Student: The target is a HEAT repeat domain-containing protein from a Dehalococcoidia bacterium.

Target sequence: MKDIAELTKQLGEKDSGMRRSAAELLGSTADETVIDALIPVLKDENRFVRQEAVLALKKIGGSRAAEHLTQALNTEKNEFVRDFIKMALERLQSKESASS

Starting minibinder: MSRLQRKLARLAANPELARRAYDRAIRFFGDSFEGLDFSTFVWLLSVAAEDADVLRIYKKSPSYGALFDLVDDFAEANLN

Modelled complex:
């Protein structure tokens, strides 16, 4: 099992597939400490990497993930990534509502 | 899982069939999907299979909707 430090280092790889894979695996940890590593990935030059970062943050959840997704929506210009951010925020709100 | 999502998962898990689906999509659509290499294509099938919201978002797009329709037809013909 790759640890979080190794995956965070992989987020800096030149190959976008490696960066996307690292974001996916970090999201699967369900560890809120990973959110800090994923925030810069929301600004990755490759839209598929940005898409995976959004999906990873949705999987981790929590108010910090939602806060950063909201901020990312303000600057993201790709329509697909914007739709993924909106969907992630909707799902995070739905989880919060179900617990109230 | 939907019937389409099950087909996507099966294609993503079968490299030979996934390659054939990808080659067919590239032949049919050409450069319409810049940046969609084979590994990204397989990843796309996988995430859409796992998350209905992902599939829904992509199917709303005219271009990606057509891609997923082609993949659906390919899978129907080849996953008997």
């Amino acid at each position: 099992m790759k640890d979080i430090a190794e995956l965070t280092k992989q987020l800096g790889e030149k190959d976008s597939g490696m960066r996307r894979s690292a974001a996916e695996l970090l999201g699967s940890t369900a560890d809120e400490t990973v959110i800090d590593a994923l925030i810069p990935v929301l600004k990755d030059e490759n839209r598929f990497v940005r898409q995976e970062a959004v999906l990873a943050l949705k999987k981790i959840g929590g108010s910090r993930a939602a806060e950063h997704l909201t901020q990312a929506l303000n600057t993201e210009k790709n329509e697909f990534v914007r739709d993924f951010i909106k969907m992630a925020l909707e799902r995070l709100q739905s989880k919060e509502s179900a617990s109230s | 899982m939907s019937r389409l999502q099950r087909k996507l998962a099966r294609l993503a898990a079968n490299p030979e069939l996934a390659r054939r689906a990808y080659d067919r999509a590239i032949r049919f659509f050409g450069d319409s999907f810049e940046g969609l290499d084979f590994s990204t294509f397989v990843w796309l099938l996988s995430v859409a299979a796992e998350d209905a919201d992902v599939l829904r978002i992509y199917k709303k797009s005219p271009s990606y909707g057509a891609l997923f329709d082609l993949v659906d037809d390919f899978a129907e013909a080849n996953l008997n």

Tutor: All structures and outcomes here are predictions rather than measurements, so real binding may differ.

Student: What does I57V/Y58L do to the binder in the first round?

Tutor: Predicted binding is weaker, so the starting design remains the baseline. In binder helix 4, V57 keeps isoleucine's contacts with target D83, F84 and M87. L58 still meets target F80 and F84 but loses tyrosine's hydrogen bond and packing with Q51. That loss is a plausible cause, though the mutations are not separated.

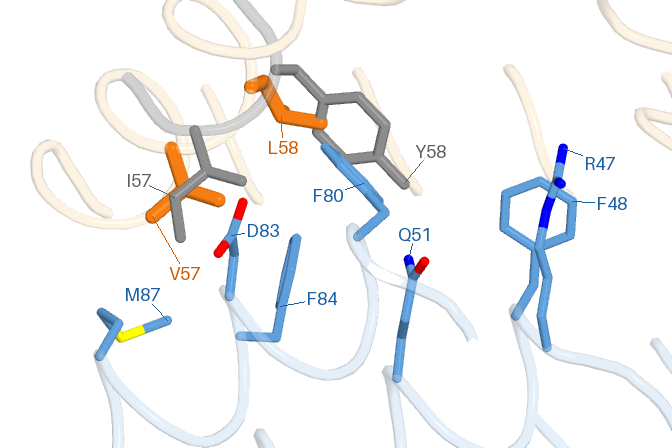
I57V/Y58L near target Q51, F80, F84 and M87, with old side chains gray, new ones orange and target residues blue. The close-ups each come from a single predicted structure, whose polar contacts are dashed; only those that persist from model to model count as bonds in the text.

Student: What about W43F/Y64N?

Tutor: This is expected to be a much weaker binder, with no reliable placement on the target. In the baseline, W43 in helix 3 lies against target R20, F48 and Q51 and hydrogen bonds to E52, while Y64 in helix 5 bonds to target R47 and touches F80. Phenylalanine lacks tryptophan's donor and asparagine lacks tyrosine's ring, so either could be responsible.

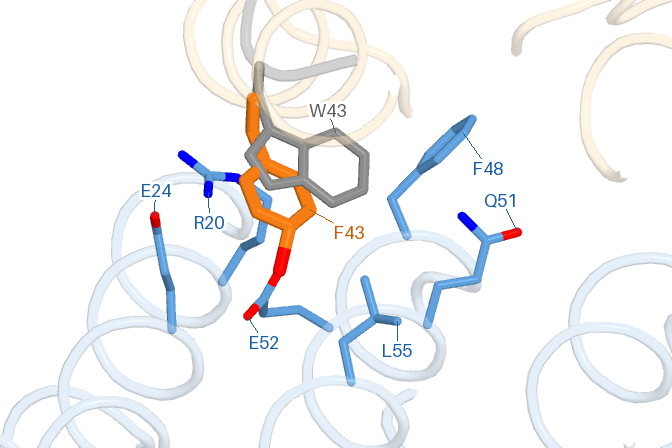
W43F beside target R20, F48, Q51 and E52.

Student: How does V47R/D53E fare?

Tutor: Predicted binding is stronger, making this the new baseline. Binder V47 in helix 3 only grazes target E52, whereas the long, positive arginine forms salt bridges with target E24 and E52. E53 in helix 4 retains aspartate's contact with target M87 and salt bridge to R91. The added charge pairing may outweigh losses elsewhere, including binder T40's bond to target R20, but neither mutation is tested alone.

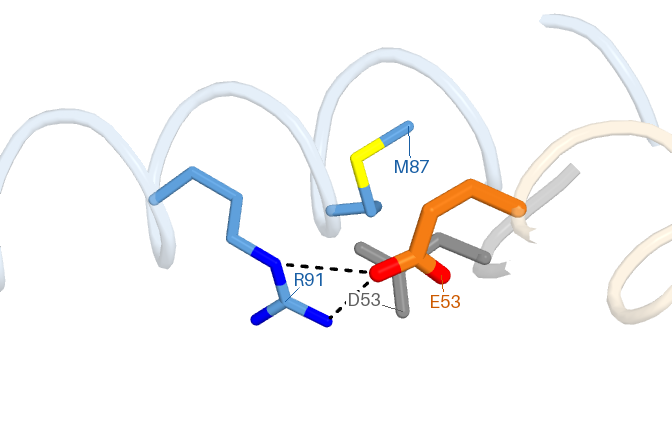
D53E beside target M87 and R91.

Student: And V54Y/S63V on top of that?

Tutor: It is expected to be a stronger binder, and both mutations carry forward. V54 in helix 4 touches only target F84; tyrosine keeps that contact, reaches L55 and hydrogen bonds to Q51. Binder S39 and T40 also gain bonds to target R20, although binder R47 loses its bridge to target E24. Position 63 in helix 5 makes no lasting target contact either way, so tyrosine is the likelier contributor, though unproven.

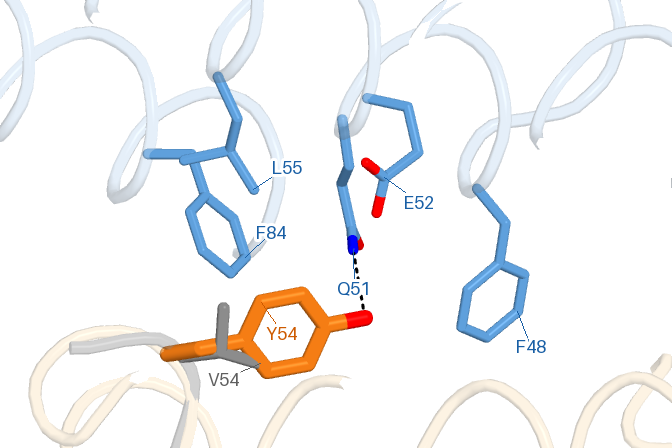
V54Y among target Q51, L55 and F84.

Student: What happens with R56V/I57W?

Tutor: Predicted binding is far weaker, and the complex has no dependable arrangement. Removing binder R56 from near target R91 should ease charge repulsion, but tryptophan may be too bulky where I57 fits against target D83, F84 and M87. The pair leaves that uncertain.

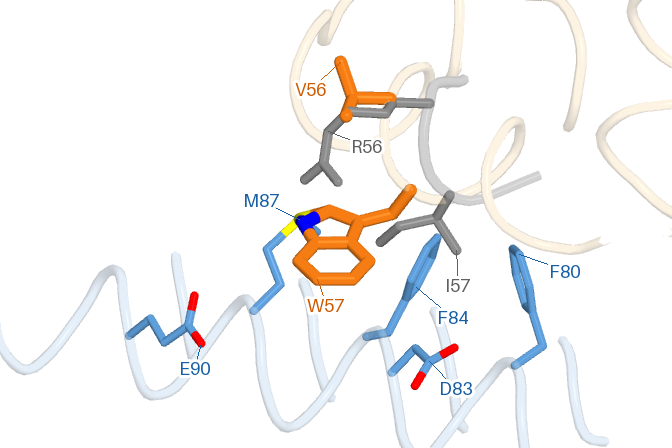
R56V/I57W near target D83, F84 and M87.

Student: What does W43D do alone?

Tutor: The result is expected to be a much weaker binder, with no clear docking position. Baseline W43 rests against target R20, S21 and E24 and donates a hydrogen bond to E52. Aspartate removes both the broad ring and the donor, and probably brings unwelcome negative charge toward those glutamates.

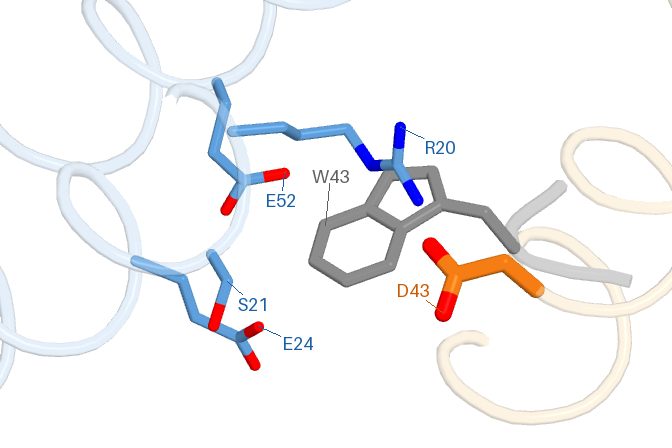
W43D beside target R20, S21, E24 and E52.

Student: How about S39L/T40Q?

Tutor: Predicted binding is much weaker. Both original helix 3 residues hydrogen bond to target R20, S39 through its backbone. L39 has no stable target contact, and Q40 keeps only the packing with target F48. Binder W43 also loses its bond to target E52, suggesting that this stretch of helix sits less well.

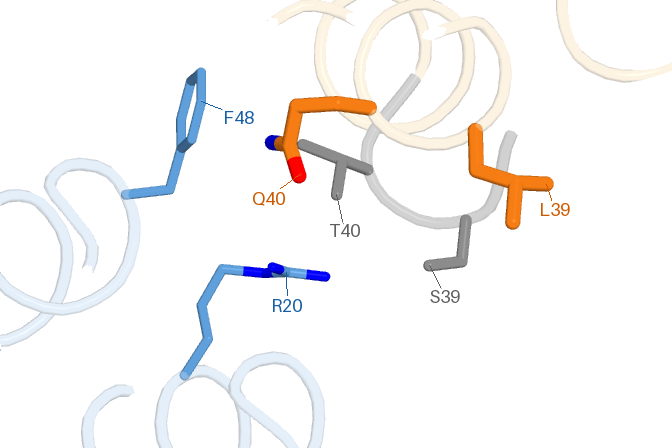
S39L/T40Q near target R20 and F48.

Student: What comes of L36R/Y54F?

Tutor: It is expected to be a far weaker binder. Loop residue L36 just brushes target F48, and arginine finds no steady partner. F54 preserves packing with target L55 and F84 but lacks the hydroxyl that bonds to Q51. That may contribute, though both positions change, and new contacts from binder E34 to target R47 and F48 do not compensate.

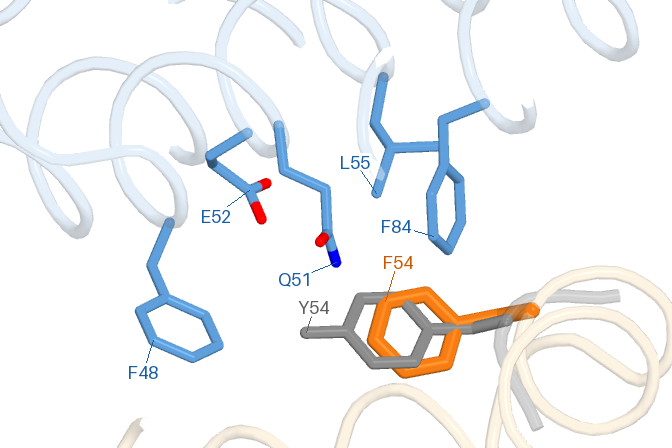
Y54F among target Q51, L55 and F84.

Student: And Y54Q?

Tutor: Predicted binding is far weaker here too, without a trustworthy bound structure. Glutamine can form hydrogen bonds, but it has no ring to lay against target L55 and F84 while reaching Q51. Polarity alone seems insufficient at this position.

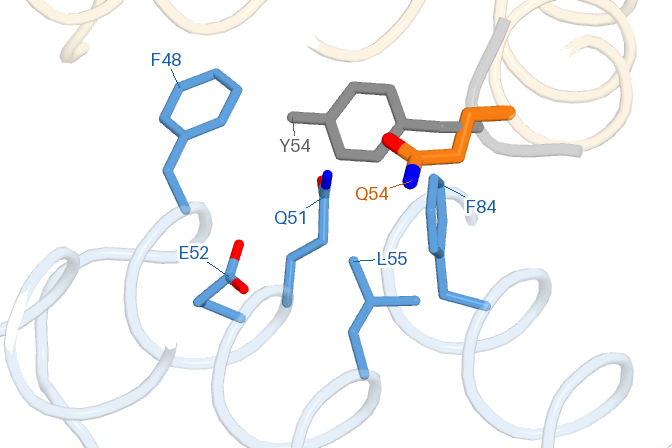
Y54Q near target Q51, L55 and F84.

Student: What does the round with T40E show?

Tutor: This is expected to be a stronger binder, so E40 joins the baseline. Threonine hydrogen bonds to target R20; the longer glutamate instead bonds to N46 in a target loop, while still touching F48. Binder Y58 also gains packing against target R47. Glutamate's reach and ability to accept a hydrogen bond plausibly explain the gain.

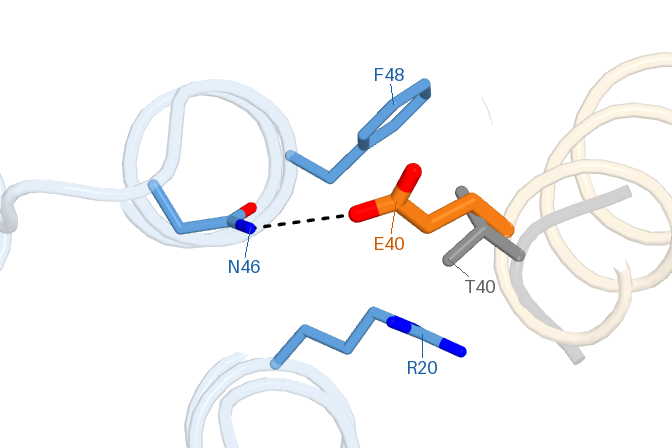
T40E beside target R20, N46 and F48.

Student: How does Y54H compare with that baseline?

Tutor: Its predicted binding is much weaker. Histidine keeps a ring against target L55 and F84 but misses the bond to Q51, and binder R47 now sits near the similarly charged target K59. Alongside the valine, phenylalanine and glutamine variants, this suggests that position 54 benefits from both a ring and a hydroxyl at its far end.

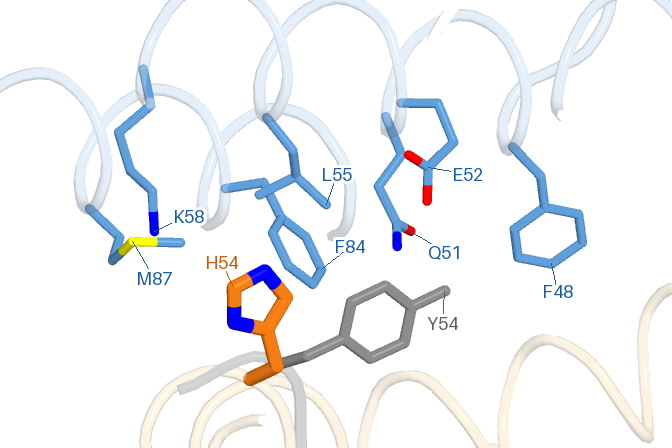
Y54H among target Q51, L55 and F84.

Student: What about R47I/I57M?

Tutor: A much weaker binder is expected, and its position on the target is unresolved. Isoleucine cannot replace binder R47's salt bridge to target E52, and flexible methionine may fit target D83, F84 and M87 less neatly than branched I57. Their separate effects are unknown.

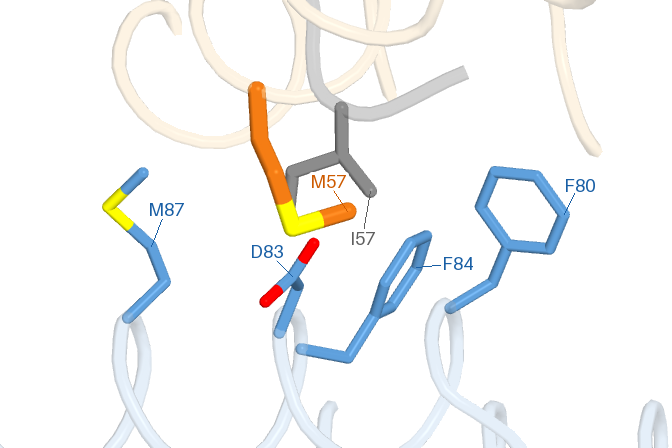
I57M near target D83, F84 and M87.

Student: What is the effect of E53R?

Tutor: Predicted binding becomes far weaker. In this baseline, binder E53 forms salt bridges with target K58 and R91. Arginine still touches target M87 but loses those bridges, which points to negative charge as the useful feature between these basic residues.

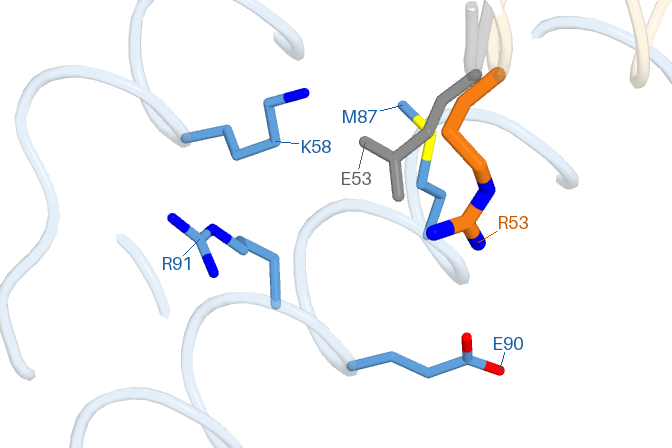
E53R beside target K58, M87 and R91.

Student: And Y58V?

Tutor: That is expected to be a weaker binder. Binder Y58 hydrogen bonds to target R47 and Q51 and nestles against them and the rings of F80 and F84. Small valine reaches only F80, and binder W43 loses its bond to target E52. As with leucine earlier, a purely aliphatic side chain appears unable to serve this partly polar, partly aromatic patch.

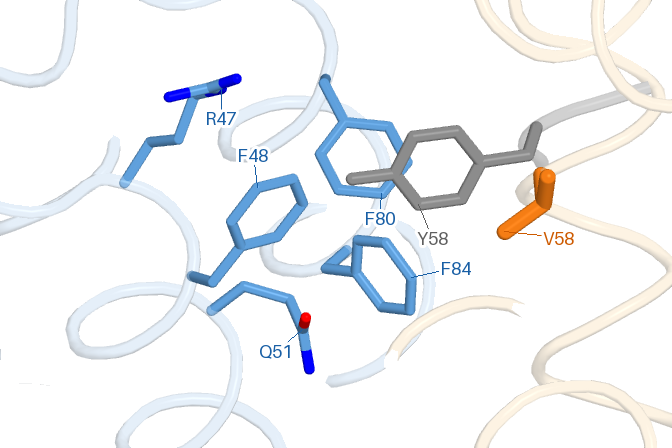
Y58V among target R47, Q51, F80 and F84.

Student: How does S39T/E53P turn out?

Tutor: Predicted binding is much weaker. T39 loses serine's hydrogen bonding to target R20, while P53 keeps contact with target M87 but gives up the bridges to K58 and R91. Proline could also alter helix 4, and either mutation might account for the drop.

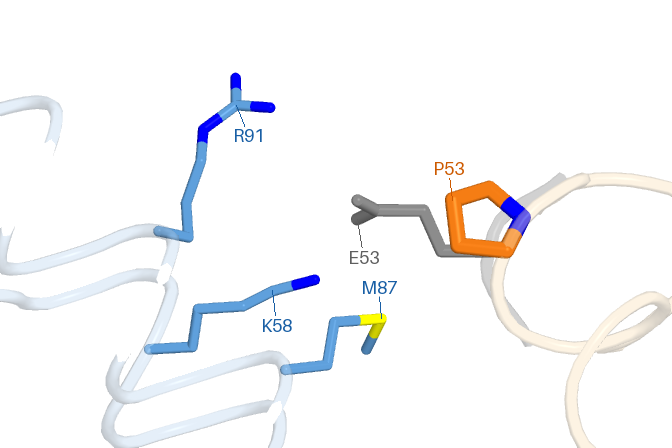
E53P beside target K58, M87 and R91.

Student: What follows from D51E/Y64W?

Tutor: The design is expected to be a far weaker binder. Binder loop position 51 only skims target K58 with either acid. W64 still lies against target F80 but loses tyrosine's bond to target R47. Binder Y54 also switches its bond from target Q51 to E52, and binder I57 leaves target M87. The larger ring may shift the interface, though D51E cannot be excluded.

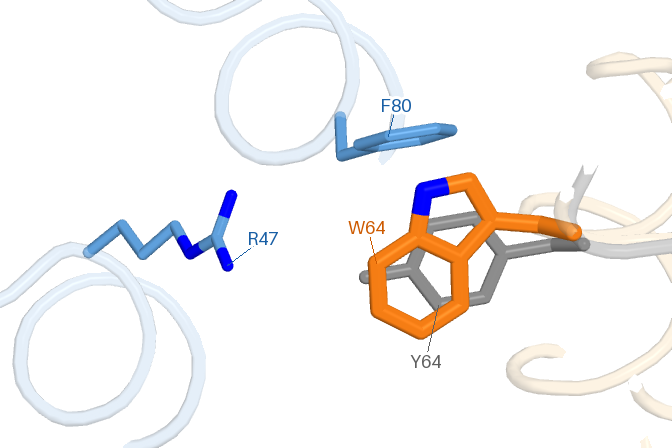
Y64W near target R47 and F80.

Student: What does K60F do?

Tutor: Predicted binding is much weaker, so the baseline stands. K60 in binder helix 4 forms a salt bridge with target D83, whereas phenylalanine makes no persistent target contact. Trading a charge pair for an unpartnered hydrophobic ring is a likely cause, and helix 3 also loses some contact with target R20, E24 and E52.

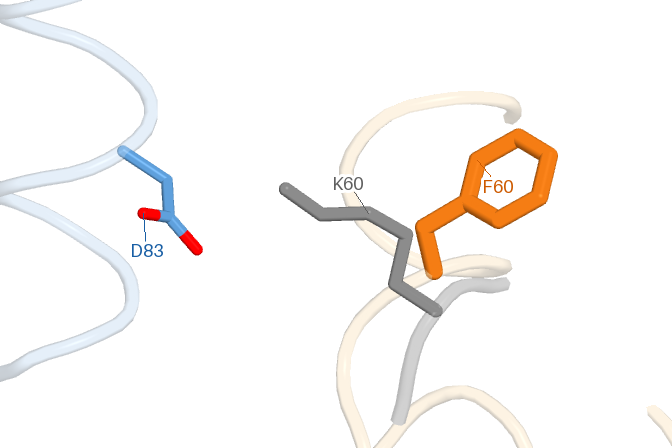
K60F beside target D83.

Student: Which design is best overall?

Tutor: The one carrying T40E/V47R/D53E/V54Y/S63V, whose predicted binding is far stronger than the starting design's and whose interface is modelled with confidence.

Final sequence: MSRLQRKLARLAANPELARRAYDRAIRFFGDSFEGLDFSEFVWLLSRAAEDAEYLRIYKKSPVYGALFDLVDDFAEANLN

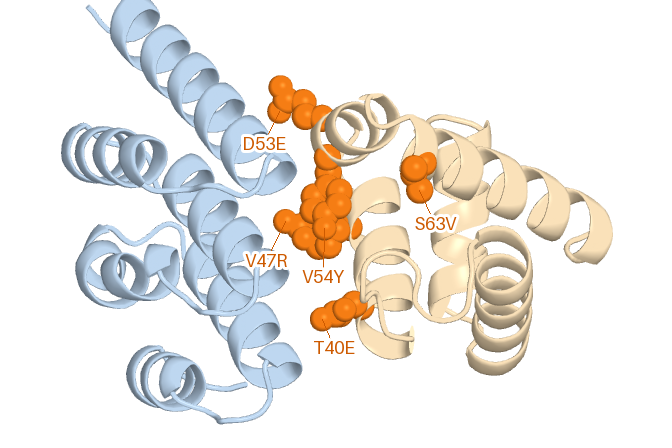
The whole final complex, with the target pale blue, the binder pale orange and side chains that differ from the start as orange spheres.

Student: So what does this target want from a binder?

Tutor: The predictions favor aromatic residues that both pack and hydrogen bond. Binder W43 covers target R20 and E24 and bonds to E52. Binder Y54 and Y58 bond to target Q51 while together covering L55, F80 and F84, and binder Y64 links target R47 and F80. Binder I57 supplies hydrophobic packing against target F84 and M87.

Around that core, they favor complementary charges: binder R47 for target E52, binder E53 for target K58 and R91, and binder K60 for target D83. Binder S39 and E40 add hydrogen bonds to target R20 and N46, respectively. The preferences at binder positions 39, 47, 57 and 64 are less certain, since they rest on paired mutations.

The predictions argue against replacing W43, stripping the ring or hydroxyl from the interface tyrosines, reversing the charge at 53, or swapping K60 for a hydrophobic ring. Keeping the packing while losing the polar partner repeatedly goes with weaker predicted binding.